The target is a PRD domain protein of the TIGR03582 family from Dielma fastidiosa, and the sequence used may be just one domain of it. The site spans several helices and neighbouring loops, with a mix of nonpolar, polar and charged side chains.

Target sequence: MKLKYLDTILNNSDVSAEVSEEIVRCMKQVDEKLKQLKIEFSDENAEMVFTNHLVALTKRILSKEFIPDLDDSLMEGVSLQAMQLSEELVKDLFESHGCEVNKSELFLVATHIQLYLENRKDGKNNE

The binder is an antibody Fv, numbered sequentially along each chain. Residues marked VH or VL belong to the antibody, and all mutations are made there; other residues belong to the target.

Starting Fv: VH: EVQLVESGGGVVQPGRSLRLSCAASEFTFSKYGMHWVRQAPGKGLEWVALISYDGKRKYYADSVKGRFTISRDNSKNTLYLQMNSLRAEDTAVYYCARGSQVFAPALGGLDVWGQGTTVTVSS VL: EIVMTQSPAFMSATPGDKVNISCKASQDVLQYLNWYQQKPGEAAIFIIQEAQLRAPGISPRFSGSGYGTDFTLTINNIESEDAAYYFCLQGFFYPLTFGGGTKVEIK

Folding the sequences together gives this model.
């Protein structure tokens, strides 16, 4: 995760300076987890979109206003590995703010992790 | 230079069928969800259908359910729209569009659009 | 089905103006609100992804903001080539739904 994306995303957000500073702190912690898990994106647009999602998630955690339960139709196509990595990545973000881990939020993070997992596959066709 | 090129439009009578094709090039087609969007003359955009990257999940606007079928052939990099029981209100330019996320086809918008193919349904 | 309401339906602007276009969703769509520019007879062009991110190659004069149900597209220092229809699209719920559009004219 690149700090340059974070500046752009926060400049476009309608958040106070105090909320912005807390989001920066949270994103640094998530970035350390990304490094530990060796999760890297080769596509800059995919990395920027993921960073934007993590900022949106952090805002929901800070406001304690989580997404509604997702339709089962959105759950397909995401592997167990992507779900496990999603939890490892953001569990502490929830818990350090007094929130229980929300499964629908984990799934949304996992869709980006699945993109990473698919892009690691060298020369393989999906079908 | 990702490209989407639609074909198969034309003039048909109400009640007839038409099949649209969309040829994709310069990207890994099988990793993207694909959409059809239409625009009636002088009107706004209407989302028509979506098919997941692997072809297993299909979603339709209520206006076309039961009449239209979206499909894809990943070996030919081609998206299809089978339009049965055509009505005058189906008259539109039909656009093929790529989902912007590699994996979650409904989330994140439509990042590449074709130039469209025109379907006219009239007696 | 999620109704997307754009306002205004029509506006006229002078080069150099800052213009805002509003899009309101009938239900919470989180950040999954996208903006498109369409000139007559052309395919739509992707401008803003996920409420606030400029699509690749889009001028920094365009910016997006909002979350949940209320979203804004802002065009700073508007230019004559920005005359177009602008549409929002929510991508969180099926069916995907577009706003009714905003026609922007430049004088």
């Amino acid at each position: 995760m690149k700090l340059k994306y974070l500046d752009t995303i926060l400049n476009n957000s309608d958040v106070s300076a105090e909320v912005s500073e807390e989001i920066v702190r949270c994103m640094k912690q998530v970035d350390e987890k990304l490094k530990q898990l060796k999760i890297e994106f080769s596509d800059e647009n995919a990395e920027m979109v993921f960073t934007n999602h993590l900022v949106a998630l952090t805002k929901r955690i800070l406001s304690k206003e989580f997404i509604p339960d997702l339709d089962d139709s959105l759950m397909e196509g995401v592997s167990l590995q992507a779900m496990q990595l999603s939890e490892e990545l953001v569990k502490d973000l929830f818990e350090s703010h007094g929130c229980e881990v929300n499964k629908s939020e984990l799934f949304l993070v996992a869709t980006h992790i699945q993109l990473y997992l698919e892009n690691r596959k060298d020369g393989k066709n999906n079908e | 230079e990702v490209q989407l090129v639609e074909s198969g439009g034309g003039v048909v009578q109400p009640g007839r069928s038409l099949r649209l094709s969309c040829a994709a090039s310069e990207f890994t087609f099988s990793k993207y969800g694909m959409h059809w969007v239409r625009q009636a003359p002088g009107k706004g955009l209407e989302w028509v259908a979506l098919i997941s990257y692997d072809g297993k999940r299909k979603y339709y606007a209520d206006s076309v359910k039961g009449r239209f079928t979206i499909s894809r052939d990943n070996s030919k990099n081609t998206l299809y729209l089978q339009m049965n029981s055509l009505r005058a209100e189906d008259t539109a330019v039909y656009y093929c569009a790529r989902g912007s996320q590699v994996f979650a086809p409904a989330l994140g918008g439509l990042d590449v659009w074709g130039q469209g193919t025109t379907v006219t349904v009239s007696s | 089905e999620i109704v997307m309401t754009q306002s205004p339906a029509f506006m006229s602007a002078t080069p150099g103006d800052k213009v805002n276009i509003s899009c309101k969703a009938s239900q919470d769509v989180l950040q999954y609100l996208n903006w498109y520019q369409q000139k007559p007879g052309e395919a739509a062009i992707f401008i803003i992804q996920e409420a606030q991110l400029r699509a690749p190659g889009i001028s920094p004069r365009f910016s997006g903001s909002g979350y949940g149900t209320d979203f804004t597209l802002t065009i700073n220092n508007i230019e004559s080539e920005d005359a177009a229809y602008y549409f929002c699209l929510q991508g969180f719920f099926y069916p995907l739904t577009f706003g009714g559009g905003t026609k922007v004219e430049i004088k």

All structures and binding outcomes here are computational predictions, not experimental measurements. Each mutant is made from the parent sequence, the best design so far, and compared with it.

VL L53D changes a CDR-L2 leucine that lies against target M48, V49 and N52. The mutant ranks far worse. The aspartate stays near V49 and hydrogen bonds to N52, but it loses M48, and VL E50 loses its own bond to N52. A charge on this largely nonpolar helical patch probably costs more in shed water than the new bond repays.

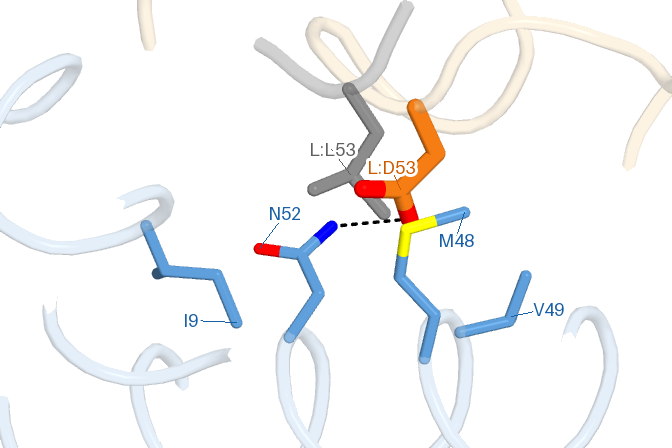
VL L53D beside target I9, M48, V49 and N52, with the old side chain gray, the new one orange and target residues blue. Throughout, dashed lines are the polar contacts of just the one model drawn; the text goes by what most predictions agree on, which may be fewer bonds.

VH D54Y and VH R57Q come together in CDR-H2. The aspartate has no steady target contact, while the arginine touches S73 and forms a salt bridge with E76. The calculation favors this pair, which becomes the parent sequence. VH Q57 keeps only S73, but VH Y54 rests against E76 and makes a backbone hydrogen bond with it, and VH S52 and VH K56 also engage E76. These contacts, or the removal of an acid near E76, may outweigh the lost salt bridge; neither mutation can be credited alone.

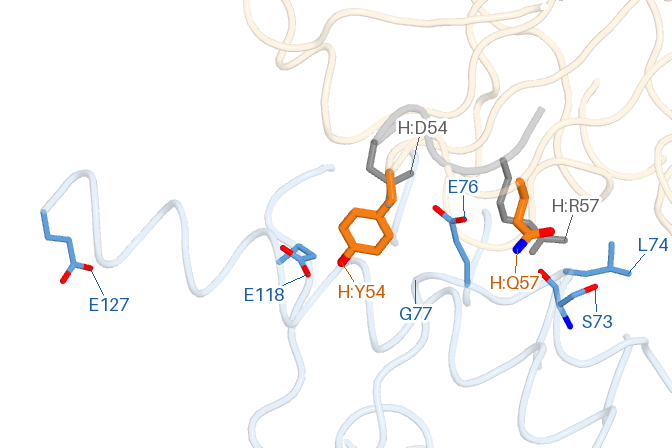
VH D54Y and VH R57Q, with target S73, L74, E76 and G77.

VH F103G removes a CDR-H3 ring that contacts G77, Q114, L115 and E118. It is predicted to be deleterious. Glycine only grazes V78 and T111, so the likely cost is the lost packing between a target loop and helix, perhaps along with a floppier CDR.

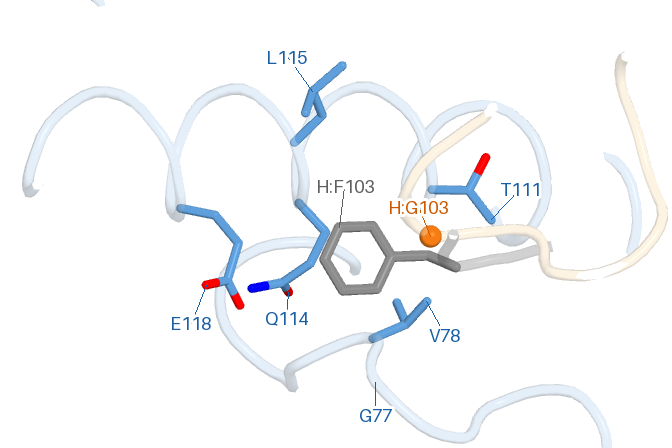
VH F103G, with target G77, Q114, L115 and E118.

VH Q57L replaces the glutamine beside S73, and VL F92I replaces a CDR-L3 ring touching P68 and L70. Together they are predicted to be neutral, and neither is kept. The leucine still meets S73. The isoleucine has no steady contact, but neighbouring VL F93 reaches P68, which may compensate.

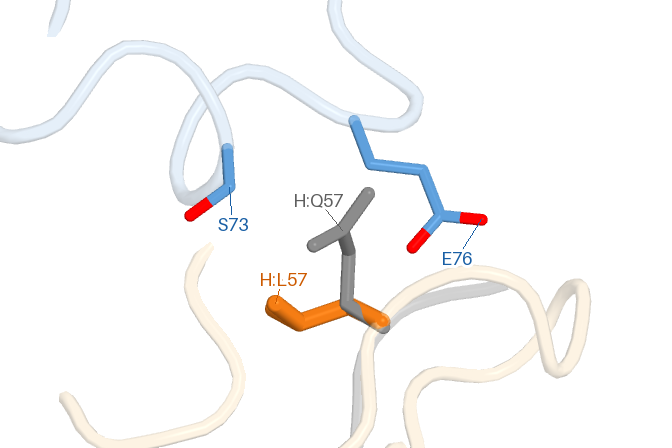
VH Q57L, with target S73 and E76.

In CDR-L1, VL Y32V replaces a tyrosine that hydrogen bonds to H53 and leans on L108. The result is a poorer predicted binder. Valine makes no lasting contact, presumably because it lacks both the hydroxyl and the reach of the ring.

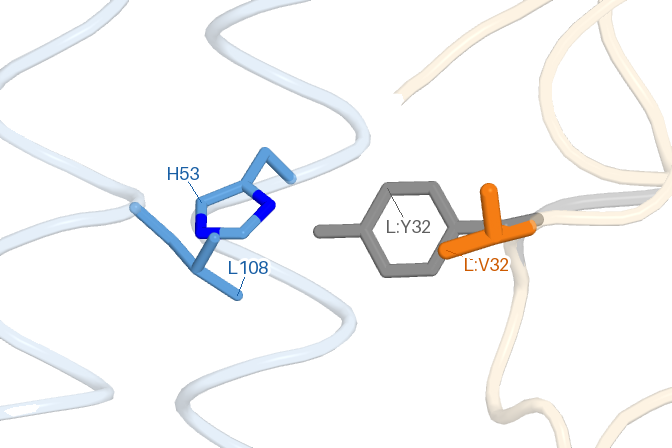
VL Y32V, with target H53 and L108.

VL Q52L alters a CDR-L2 glutamine that touches N12, makes a backbone hydrogen bond with it, and also bonds to S13 and N52. This mutant ranks better and becomes the parent sequence. Leucine retains only the packing against N12, so the contacts do not explain the gain. Possibly the glutamine's bonds were worth little more than those it could make with water.

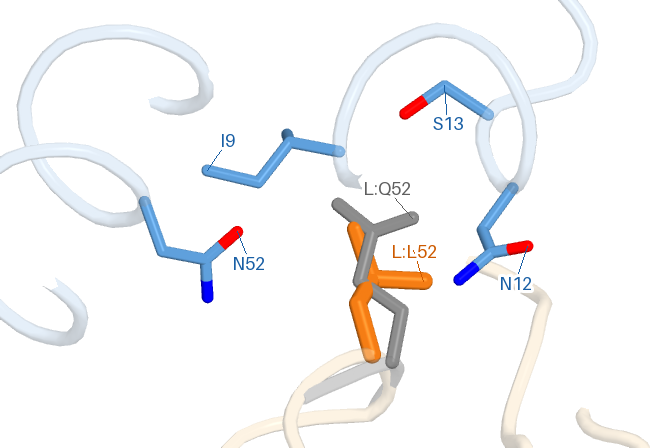
VL Q52L, with target I9, N12, S13 and N52.

VL L30Y enlarges a CDR-L1 residue that rests on I67. The mutation is predicted to be beneficial and is carried forward. Tyrosine touches P68 as well as I67. Aromatic rings often sit well against proline, and wider coverage of this nonpolar loop is the likely advantage.

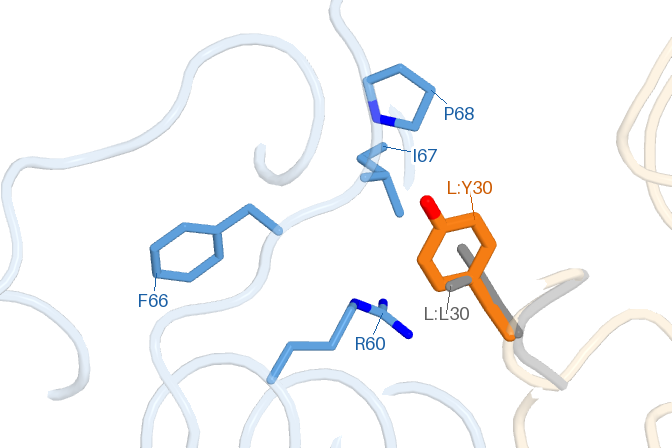
VL L30Y, with target R60, F66, I67 and P68.

VH L107I reshapes a CDR-H3 side chain that only brushes L108. The ranking is essentially unchanged, and the parent sequence stays. Isoleucine lies just as loosely near L70 and L108, while VL F93 gains P68 and VH Y53 and VH Y54 lose interactions with E76. So marginal a position seems indifferent to which isomer it holds.

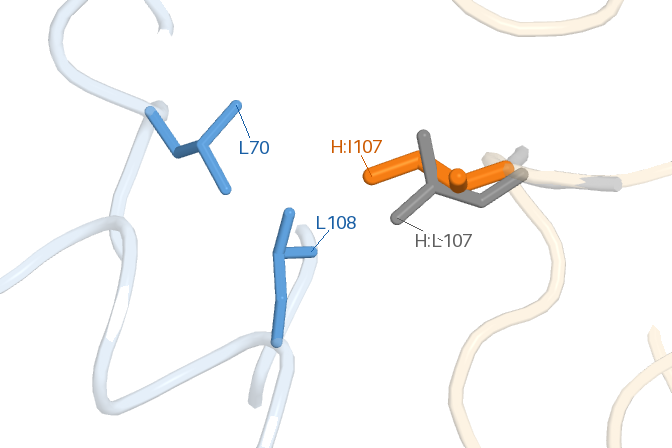
VH L107I, with target L70 and L108.

VH Y53H changes a CDR-H2 tyrosine lying over E76 and G77, while VL Y30L restores leucine where tyrosine covers I67 and P68. The calculation disfavors the combination. Histidine keeps only E76 and leucine only I67; VH A104 also loses T111, and VL Q31 loses A56. Undoing the earlier gain at VL 30 could account for the decline, so the histidine's share is unknown.

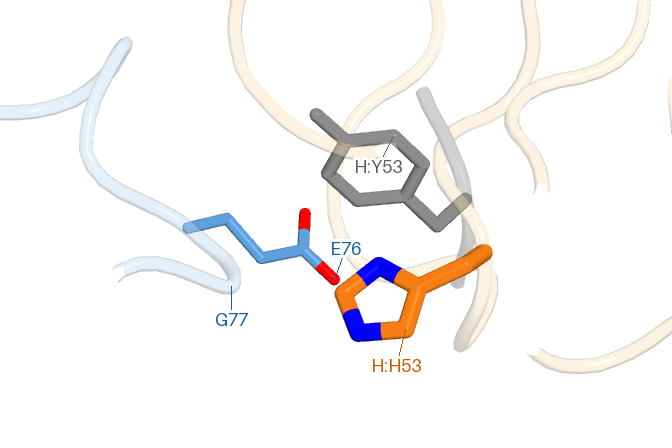
VH Y53H, with target E76 and G77.

VH Q57T puts a shorter polar residue in place of the glutamine touching S73. It ranks about the same and is not adopted. Threonine keeps that contact and adds a hydrogen bond to the S73 backbone. With glutamine, threonine and, in a double mutant, leucine all faring alike, this position appears tolerant.

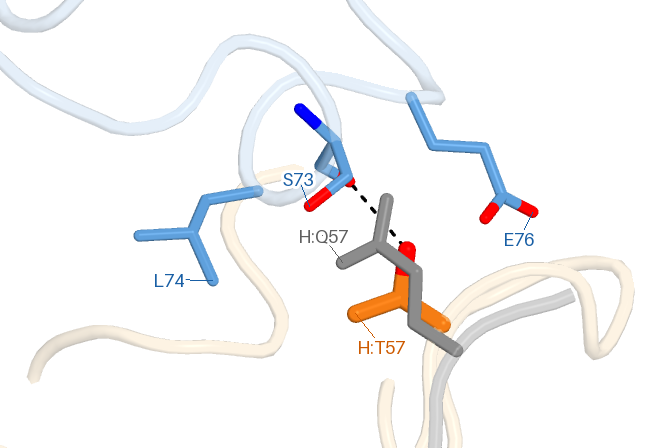
VH Q57T, with target S73, L74 and E76.

VL L53E replaces the leucine now contacting I9, M48, V49 and N52, and VL Y94S replaces a CDR-L3 tyrosine touching L74. This double mutant ranks worse. Glutamate retains only N52, serine has no steady partner, and VH V102 loses L115. The result echoes the aspartate at VL 53 and suggests that acids suit this patch poorly, though the missing tyrosine may contribute.

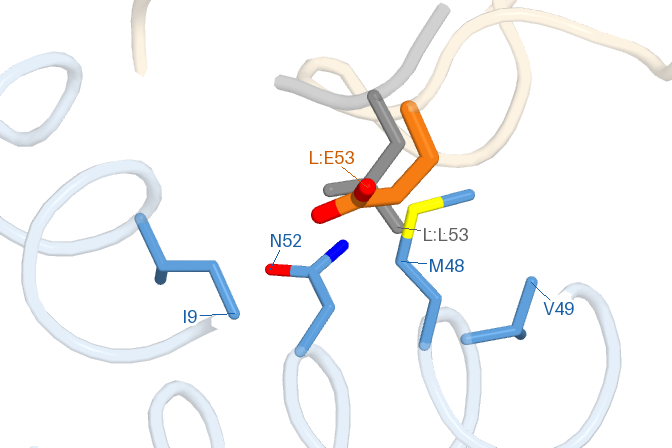
VL L53E, with target I9, M48, V49 and N52.

VH Y53K swaps the ring over E76 and G77 for a flexible, positive side chain. The predicted effect is neutral, so tyrosine stays. Lysine leaves those residues to form a salt bridge with E118, and VH Q101 picks up L115. The new interactions seem merely to balance the old packing.

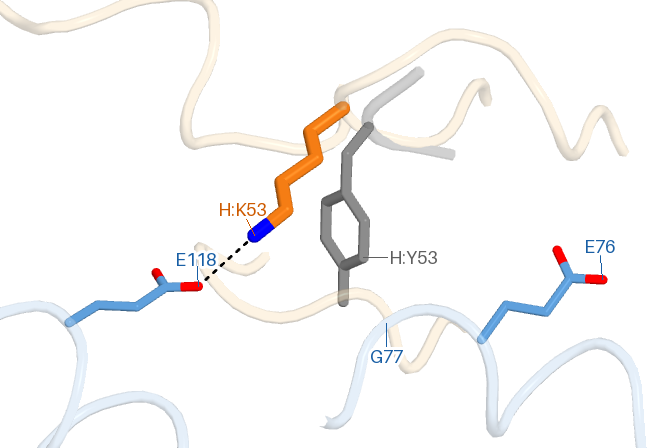
VH Y53K, with target E76, G77 and E118.

VH Y59R changes a CDR-H2 tyrosine that is only loosely in touch with S73 and L74. The calculation shows no real preference, and the mutation is set aside. Arginine forms a salt bridge with D71, and several small contacts appear elsewhere. If that bridge is exposed, water would screen it, which could explain the lack of benefit.

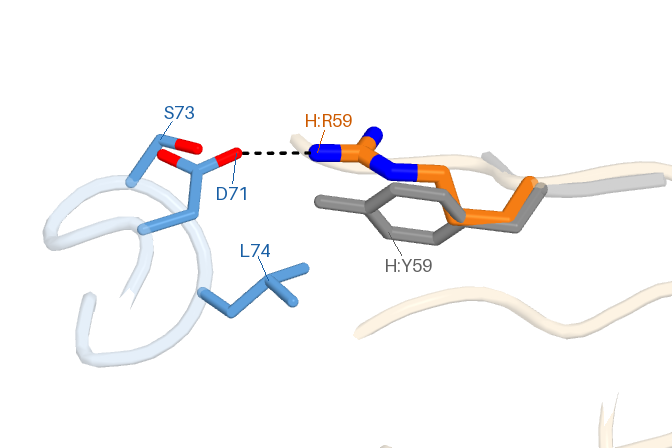
VH Y59R, with target D71, S73 and L74.

VH S52R replaces a small CDR-H2 residue that hydrogen bonds to E76. The mutant ranks level with the parent sequence, which is retained. Arginine touches L74 and bonds to the backbone of S73, L74 and E76, but VH Y53, VH Y54 and VH K56 lose interactions with E76 as VH Q57 gains one. The network appears to be rearranged without being strengthened.

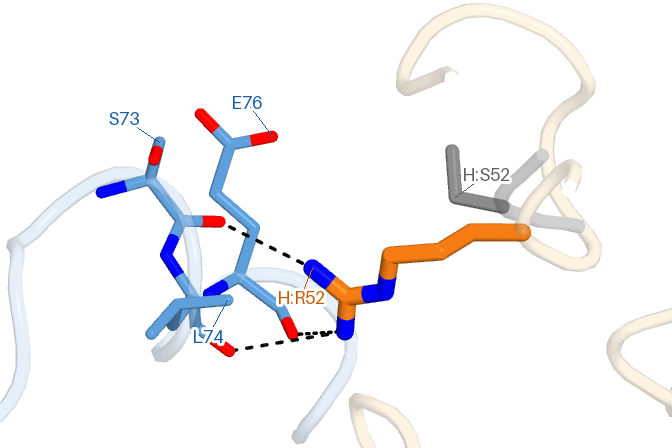
VH S52R, with target S73, L74 and E76.

VL Y30V shrinks the side chain that spans I67 and P68. It is disfavored by the calculation. Like leucine, valine reaches only I67, and VH Y54 also loses its backbone bond to E76. Both aliphatic residues miss P68, supporting the inference that the ring's reach matters here.

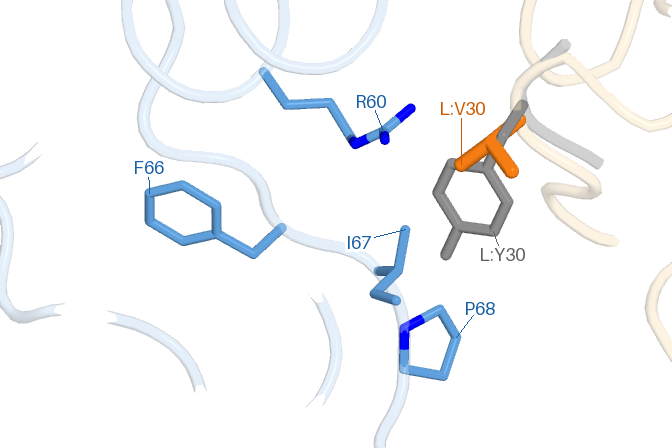
VL Y30V, with target R60, F66, I67 and P68.

VH V102L lengthens a CDR-H3 residue in contact with L115. This is predicted to be neutral and is not kept. Leucine meets the same partner, so its extra carbon apparently finds little more to cover.

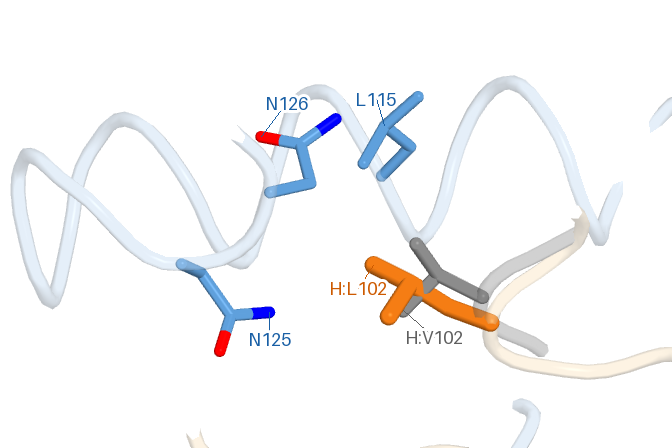
VH V102L, with target L115, N125 and N126.

The best design overall carries VH D54Y, VH R57Q, VL L30Y and VL Q52L. It is a far better predicted binder than the starting Fv, and its interface is modelled with confidence.

Final Fv: VH: EVQLVESGGGVVQPGRSLRLSCAASEFTFSKYGMHWVRQAPGKGLEWVALISYYGKQKYYADSVKGRFTISRDNSKNTLYLQMNSLRAEDTAVYYCARGSQVFAPALGGLDVWGQGTTVTVSS VL: EIVMTQSPAFMSATPGDKVNISCKASQDVYQYLNWYQQKPGEAAIFIIQEALLRAPGISPRFSGSGYGTDFTLTINNIESEDAAYYFCLQGFFYPLTFGGGTKVEIK

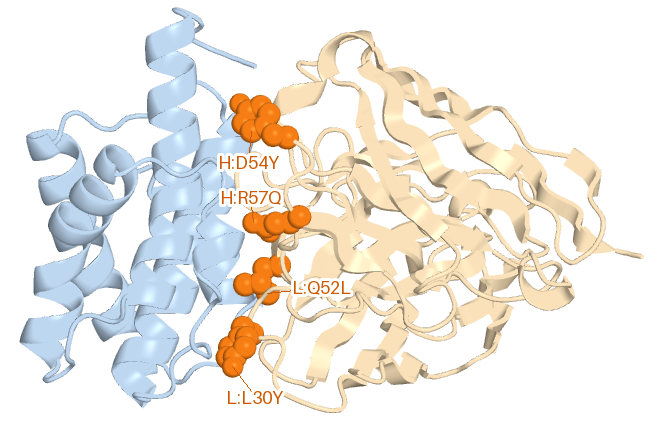
The final complex, with the target pale blue, the Fv pale orange and the mutated side chains as orange spheres.

For this target, the predictions favor well-placed nonpolar and aromatic side chains. They support leucine at VL 53 against I9, M48, V49 and N52, leucine over glutamine at VL 52 beside N12, and a ring at VL 30 that covers both I67 and P68. They also favor keeping VH F103 between G77 and the helix bearing Q114, L115 and E118. VL Y32 looks worth keeping too, although its contacts with H53 and L108 are not steady in the final model. Around E76, VH Y54 with VH Q57 is preferred as a pair over the original charged residues.

The calculations argue against acids at VL 53 and small side chains at VL 30, VL 32 or VH 103. They tolerate the alternatives tried singly at VH 52, 53, 57, 59, 102 and 107, where even new salt bridges and hydrogen bonds bring no clear predicted gain.